Reshaping a minibinder against the flagellar export chaperone FlgN

The target was FlgN from an unclassified Marinobacterium, possibly a single domain of it: MANFSEQLNQANSSIDELYSLLQSEFAALTDQDLNRFQEVQPIKLTLLNNIKQFDQHKTRFITEASNPNKSEVSIEKLLSDEQKIAWSHFLSQLKACDELHRKIDQYLSQKIKTTNAILEILQVNKSHSATQLYDEFGTSKLSTIGNKISEA

The starting design was an 85-residue minibinder: SAEALKEQIRMVAIQIRLAKQQLEELERSDDDDGDDDERREYIRRVKLKLEALKQLFLLLVAKYLNHEPREEQEEIKYRYTDDDQ

This is the structural model for those sequences.
Amino acid sequence: MANFSEQLNQANSSIDELYSLLQSEFAALTDQDLNRFQEVQPIKLTLLNNIKQFDQHKTRFITEASNPNKSEVSIEKLLSDEQKIAWSHFLSQLKACDELHRKIDQYLSQKIKTTNAILEILQVNKSHSATQLYDEFGTSKLSTIGNKISEA
Amino acid sequence: SAEALKEQIRMVAIQIRLAKQQLEELERSDDDDGDDDERREYIRRVKLKLEALKQLFLLLVAKYLNHEPREEQEEIKYRYTDDDQ
Repeated sequence: MANFSEQLNQANSSIDELYSLLQSEFAALTDQDLNRFQEVQPIKLTLLNNIKQFDQHKTRFITEASNPNKSEVSIEKLLSDEQKIAWSHFLSQLKACDELHRKIDQYLSQKIKTTNAILEILQVNKSHSATQLYDEFGTSKLSTIGNKISEA
Repeated sequence: SAEALKEQIRMVAIQIRLAKQQLEELERSDDDDGDDDERREYIRRVKLKLEALKQLFLLLVAKYLNHEPREEQEEIKYRYTDDDQ
């Protein structure tokens, strides 16, 4: 089993890659490159899963290195000086990833809002009955459509 | 929520098909009264609506795809930021 320093180094590699990936994701959105945006998503989930697995290793490390009846043990008290540097980097990058992810979400929300406003102005389809089409297209294949977003 | 986004995506997909059908019918109706500016303007508005609907569809799918990684990232953030306070 890899020791905690190796696990922390692997976590830092994953979060550095995640940060770079999020930068690429945001660029894909601003460039309207939806193929590139879609390609990012499974890689992003893999990296997040790696970081989640690290959380399990961190919890085990704290438990094994501390009194079993104590809760709320700060990991910094268990780390060497070298490990503290790597841990500080991880937390800094986690914050940077969170900020960039929020920026991406805000961009999407704003663009959705703007696009809906344009559709409201255009209101050319109020006279058509959508009920007949809902019955015909009831359970559409949304998962397939979502995976093929750029076909248009 | 993810279910709300799925329903919005479904509804927009239906609206896209409606607009495509409407546009096809308008362009297939080849009337020789073709100097009707009102008909040309109506076709132009349907084309603009179709473009906006396609953009909305893509943005909603992007937001849906971003939702699952966001929930996972928020869970990770919660576990680490609470421990550090």

The site was a long, mostly helical surface, met by the binder's second helix. Toward one end, binder leucines lay against target I112, L119 and L122. Further along, binder A62 touched target F37, and binder Q73 hydrogen-bonded to target H101 and the backbone of C97. Basic binder residues paired with target D105, D98 and D55, and binder Y80 rested against target W87, F90 and L94.

All structures and binding outcomes here were predictions, with no affinity measurements behind them. Each variant was made from the best design so far, called the reference, and compared with it. Swaps always name binder residues.

1. R45E+L56F+Q73N scored below the starting design. The shorter N73 lost the hydrogen bonds to target C97 and H101, and E45 gave up the contact with target V124. F56 added target I112 to the leucine's partners, and the binder shifted. Glutamine's extra reach may have mattered, though the three swaps could not be separated.

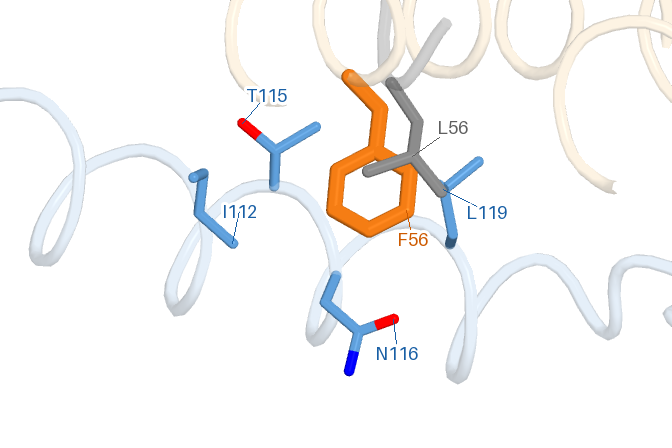
L56F beside target I112, T115, N116 and L119, with the old side chain gray, the new one orange and the target residues blue. The close-ups each come from a single predicted structure, whose polar contacts are dashed; a bond that most other predictions lack is treated as absent in the text.

2. F57W+A62T+N66L left predicted binding about the same. L66 could not keep asparagine's hydrogen bond to target K44 and leaned on target F37 instead. T62 retained target F37 and L108, while position 57 had no lasting partner before or after. Elsewhere, binder K63 lost its polar links to target D105 and S109, so new packing may have offset lost bonds.

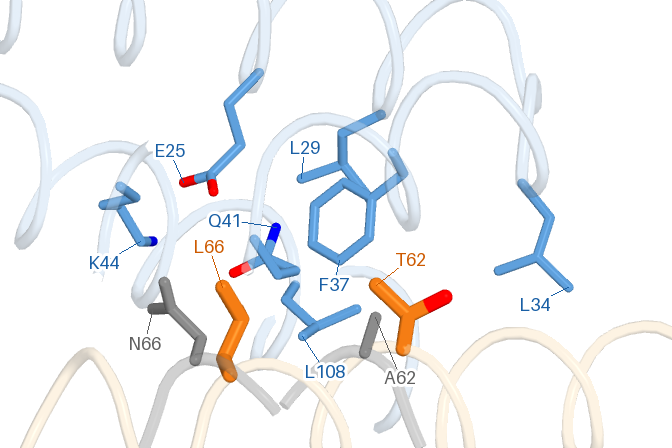
N66L and A62T near target F37, K44 and L108.

3. K6R+R45A+L59E was predicted to diminish binding. E59 stayed against target K111 and I112 and gained a hydrogen bond to target T115, but placing a charge beside an isoleucine may have carried a desolvation cost. Position 45 moved from target V124 to L142 as the binder resettled, and position 6 remained outside the interface.

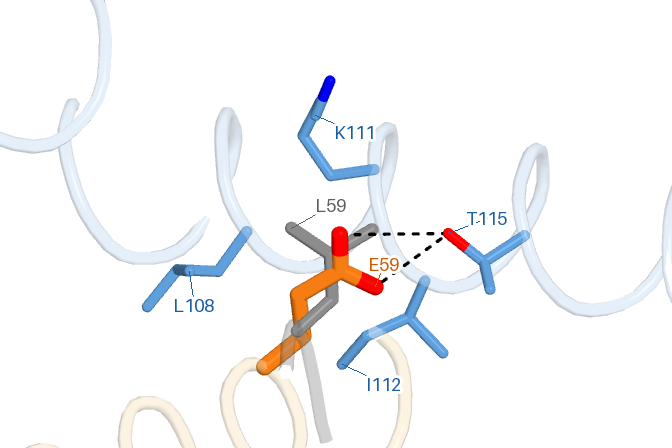
L59E among target L108, K111, I112 and T115.

4. L60V+E75A scored about level with the reference. The smaller valine still reached target I112, and alanine removed only a glancing contact with target K52. Although the binder moved, neither swap appeared to take away much.

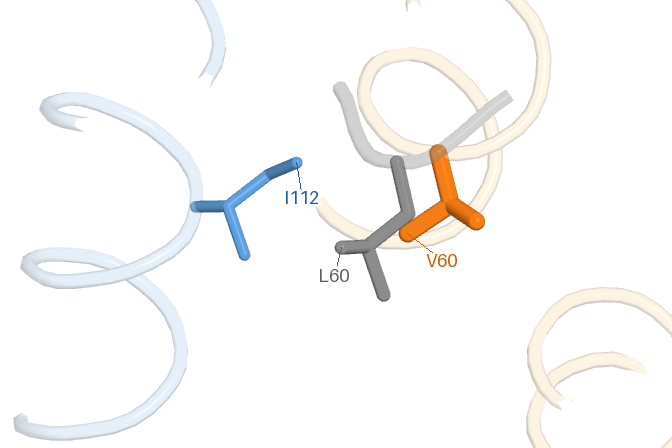
L60V next to target I112.

5. R17L+K49P+L56F scored far below the reference. The contacts did not explain this: L17 found target F137 and K148, P49 added target L122, and F56 again added target I112. Proline lacks the backbone amide hydrogen that a helix uses, so strain in the binding helix was a plausible but unproven cause.

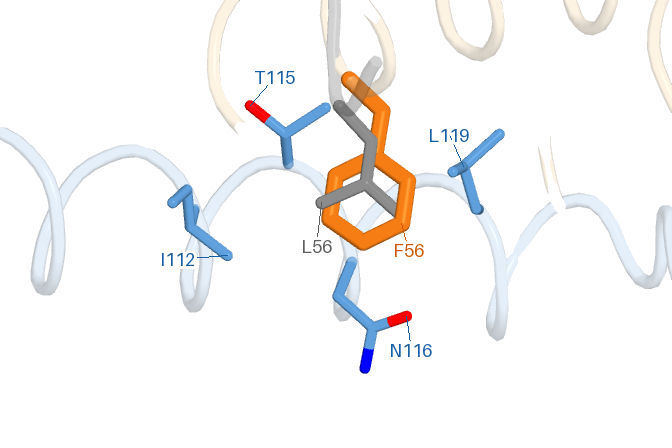
L56F with target I112, T115, N116 and L119.

6. With R70K+R79K, predicted binding hardly changed. K70 stayed against target H101 but lost arginine's salt bridge to target D105, and K79 let go of target D55. Both swaps preserved positive charge, and the result suggested that these particular bridges were dispensable.

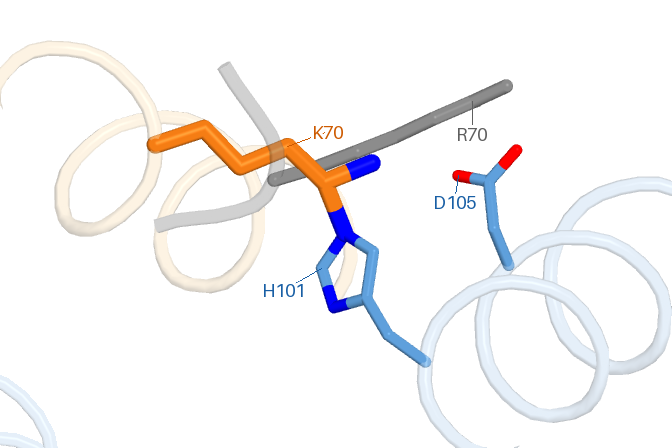
R70K beside target H101 and D105.

7. M11Q+V61K+Y80W also scored on a par with the reference. In a shifted pose, W80 kept the tyrosine's partners, added target F54 and hydrogen-bonded to target D55. K61 only grazed target Q38, and position 11 stayed out of contact. This patch seemed to accept either aromatic ring.

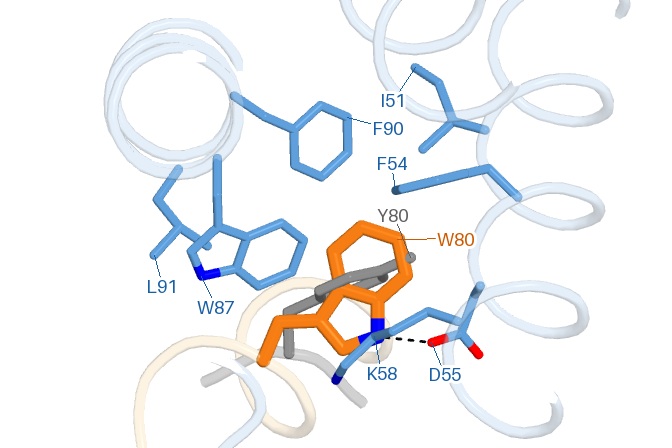
Y80W among target F54, D55, K58, W87 and F90.

8. R10K+I14F made no appreciable difference to predicted binding. Both positions lay in the binder's first helix, and neither held a stable contact with the target before or after, which probably accounted for the tolerance.

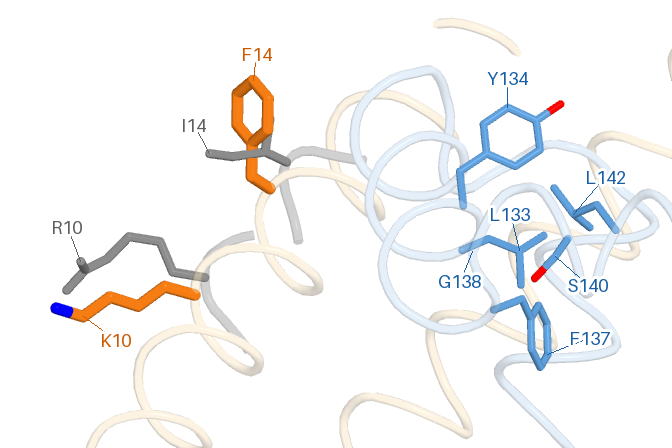
R10K and I14F with target L133, Y134, F137 and L142.

9. N66S+R70K was predicted to boost binding. The small S66 exchanged a hydrogen bond to target K44 for packing against target F37, while K70 kept target H101 and, this time, the salt bridge to target D105. Binder L59, P69 and E72 gained contacts with target L108, Q41 and L45 respectively, although binder L58, A62 and K63 each gave something up. A smaller residue at 66 may have let the helix sit better, but neither swap was tested alone. Both were carried forward in the new reference.

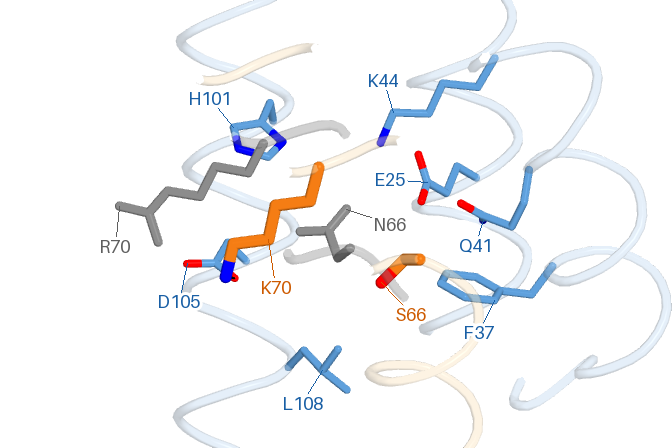
N66S and R70K near target F37, K44, H101 and D105.

10. I14W+E68L+E74S was predicted to diminish binding sharply. In the new reference, binder I14 lay against target L133 and F137, binder E68 touched target L45, and binder E74 hydrogen-bonded to target H101. None of the replacements held on to the target. The pose changed too, and binder S66, P69 and K70 lost packing, suggesting a disturbance that spread through the middle of the interface.

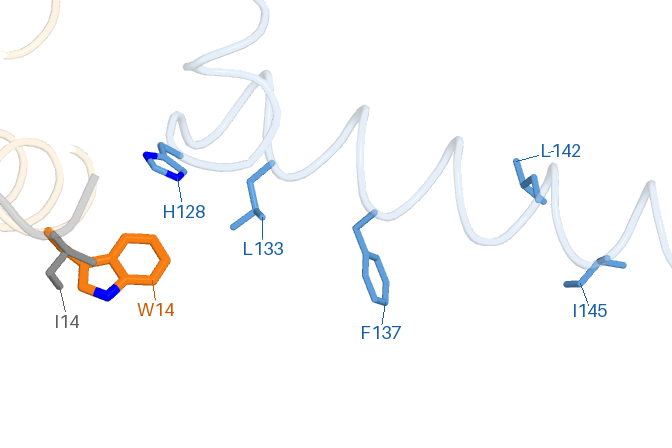
I14W with target H128, L133, F137, L142 and I145.

11. A2K+A62M+K77R scored above the reference. Where alanine had touched only target F37, the long, flexible M62 also reached target Q32 and L34. R77 formed a salt bridge with target D98, which the reference's lysine had merely rested against, while position 2 stayed clear of the target. The binder shifted, and its L58 regained target L34. Fuller hydrophobic packing and better charge pairing could each have helped. All three swaps were kept, making this the reference.

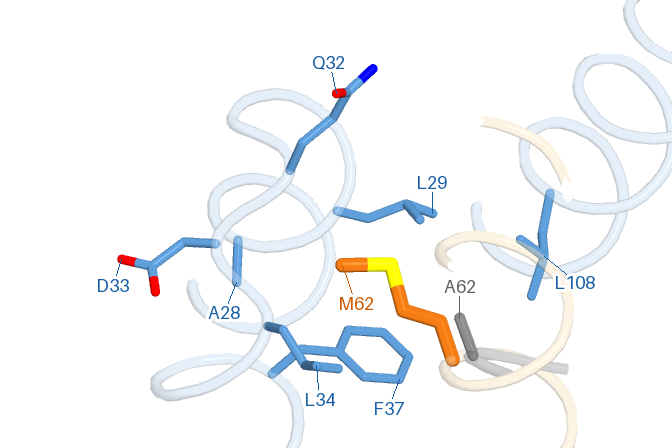
A62M among target L29, Q32, L34, F37 and L108.

12. Q55G+L56I scored below that reference. Glycine removed the side chain that had lain against target T115, although I56 picked up T115 while keeping target N116. Binder K70 also lost packing against target D105. Glycine and beta-branched isoleucine both favor helices less than the residues they replaced, so a less stable helix was one possible reason.

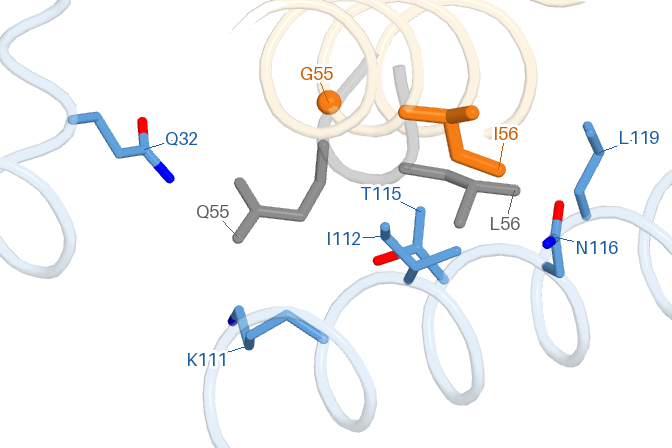
L56I and Q55G beside target I112, T115, N116 and L119.

13. For R45Y+V61S, the prediction was greatly diminished binding. In the reference, binder R45 had touched target N125, and binder V61 had touched target L34. The variant could not be placed reliably on the target, so there were no trustworthy new contacts to explain the drop.

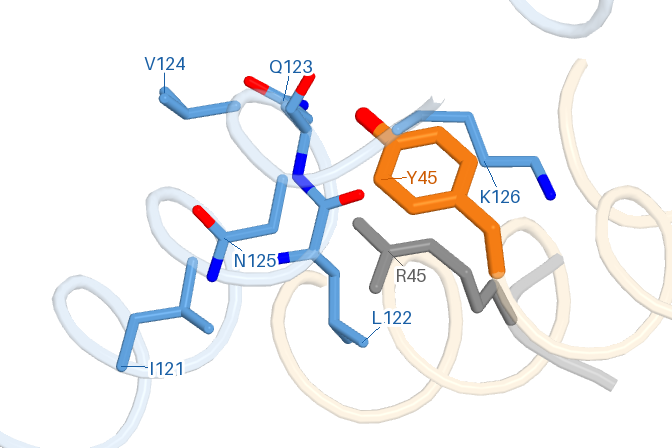
R45Y, laid onto the earlier design's pose, near target L122, V124, N125 and K126.

14. R45Y+K49L+V61S scored about the same as the reference. With the binder repositioned, Y45 lay against target L122 and K126 and hydrogen-bonded to the backbone of L122. L49 settled against that same leucine, which lysine had only brushed, and S61 kept target L34. K49L alone distinguished this variant from the previous one, so it accounted for the recovery, perhaps by supplying a hydrophobic foothold.

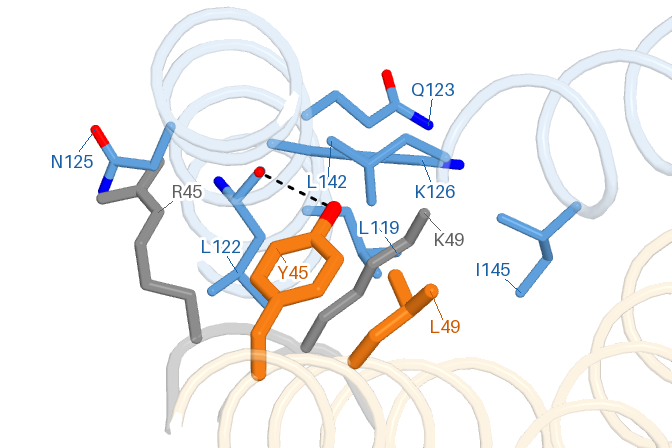
R45Y and K49L with target L119, L122, N125 and K126.

15. K49L+L58M was predicted to leave binding essentially unchanged. L49 again met target L122, while M58 kept target Q32 but lost target L34. Either a gain and a loss cancelled, or leucine at 49 offered little when binder R45 and V61 were still in place.

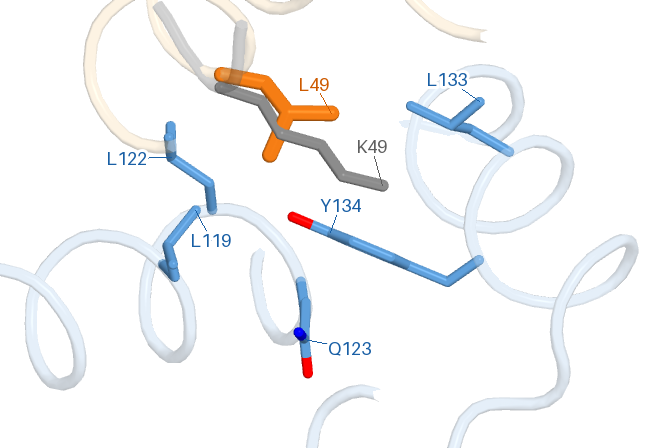
K49L near target L119, L122 and Q123.

16. R45Y+F57L+L58M scored far below the reference. Beforehand, binder R45 had contacted target N125, binder L58 had contacted target Q32 and L34, and binder F57 had no regular partner on the target. Afterwards no dependable binding arrangement emerged, leaving the cause open. F57 might have supported the binder's own fold, but that was conjecture.

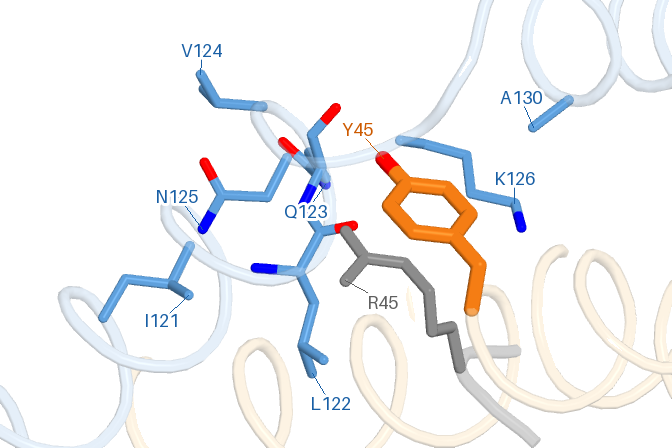
R45Y, superimposed on the earlier design's pose, with target L122, N125, K126 and A130.

17. A52Q+L58M neither boosted nor diminished predicted binding to any clear degree. The longer Q52 retained target L119 and reached target I118, and binder Q55 gained a hydrogen bond to target T115. M58 once more lost target L34. There appeared to be room for a larger residue at 52, though the pair brought no net benefit.

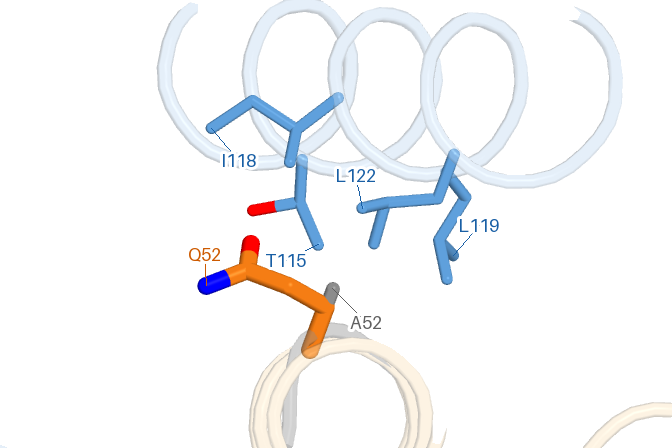
A52Q beside target T115, I118, L119 and L122.

18. R17Y+E38Y scored roughly even with the reference. Neither original residue had a persistent target contact. Y17, in the first helix, reached target K141 and I145, whereas Y38 found no partner. This added packing outside the main site seemed to count for little.

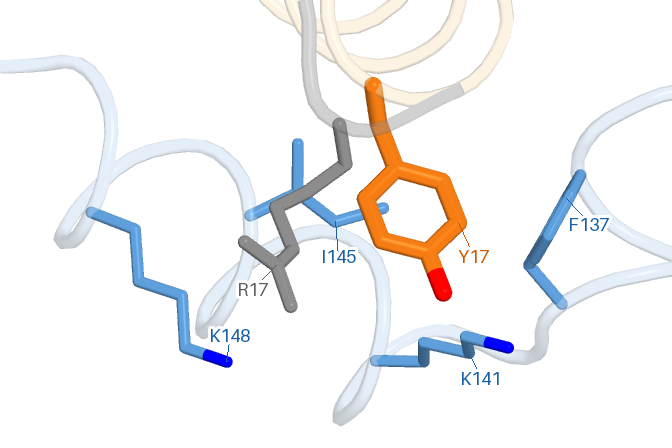
R17Y near target F137, K141, I145 and K148.

19. R45Y+L58M+E72V left predicted binding about where it was. As the pose shifted, Y45 traded target N125 for L122 and K126, and M58 held only target Q32. V72 kept target L45 and L48 but could not form glutamate's salt bridge to target K52. Since variant 16 also contained R45Y+L58M, that pair's effect evidently depended on the surrounding sequence.

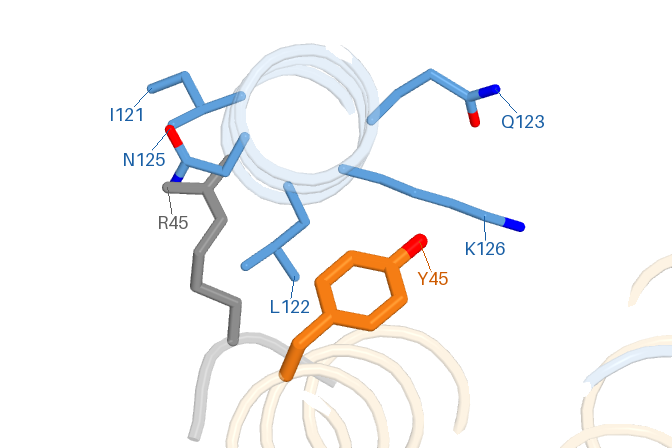
R45Y with target I121, L122, Q123, N125 and K126.

The best design overall was variant 11, which carried A2K+A62M+N66S+R70K+K77R. It scored far above the starting design, and its interface was modelled with confidence.

Its sequence was: SKEALKEQIRMVAIQIRLAKQQLEELERSDDDDGDDDERREYIRRVKLKLEALKQLFLLLVMKYLSHEPKEEQEEIRYRYTDDDQ

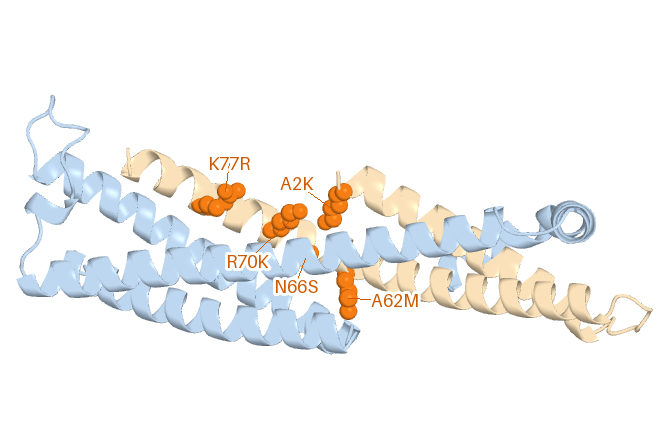
The whole final complex, with the target pale blue, the binder pale orange and the side chains that differ from the start as orange spheres.

Taken together, the predictions favored a long, unbroken helix whose chemistry followed the target's surface. One stretch called for nonpolar side chains: binder L48, A52, L53 and L59 covered the target strip running through L122, L119, I112 and L108. Around target L34 and F37, the preferred design placed a long methionine at 62 and a small serine at 66, although each arrived with other swaps.

The next stretch called for polar and charged partners. Binder K70 and R77 paired with target D105 and D98, binder Q73 and E74 hydrogen-bonded to target H101, and Q73 also reached the backbone of target C97. Beyond them, hydrophobic packing resumed, with binder I76 on target L48 and I51 and an aromatic ring at 80 on target F90 and L94. The salt bridges from binder positions 72 and 79 looked more expendable.

The predictions disfavored combinations that put proline or glycine in the binding helix, placed an acid at 59, shortened Q73, or stripped the contacts at 14, 68 and 74. Replacing binder R45 was risky, since no variant that did so scored above its reference. Extra contacts at the edges were no guarantee of progress, and both predicted gains came with changes facing target F37 and the acidic residues around target H101.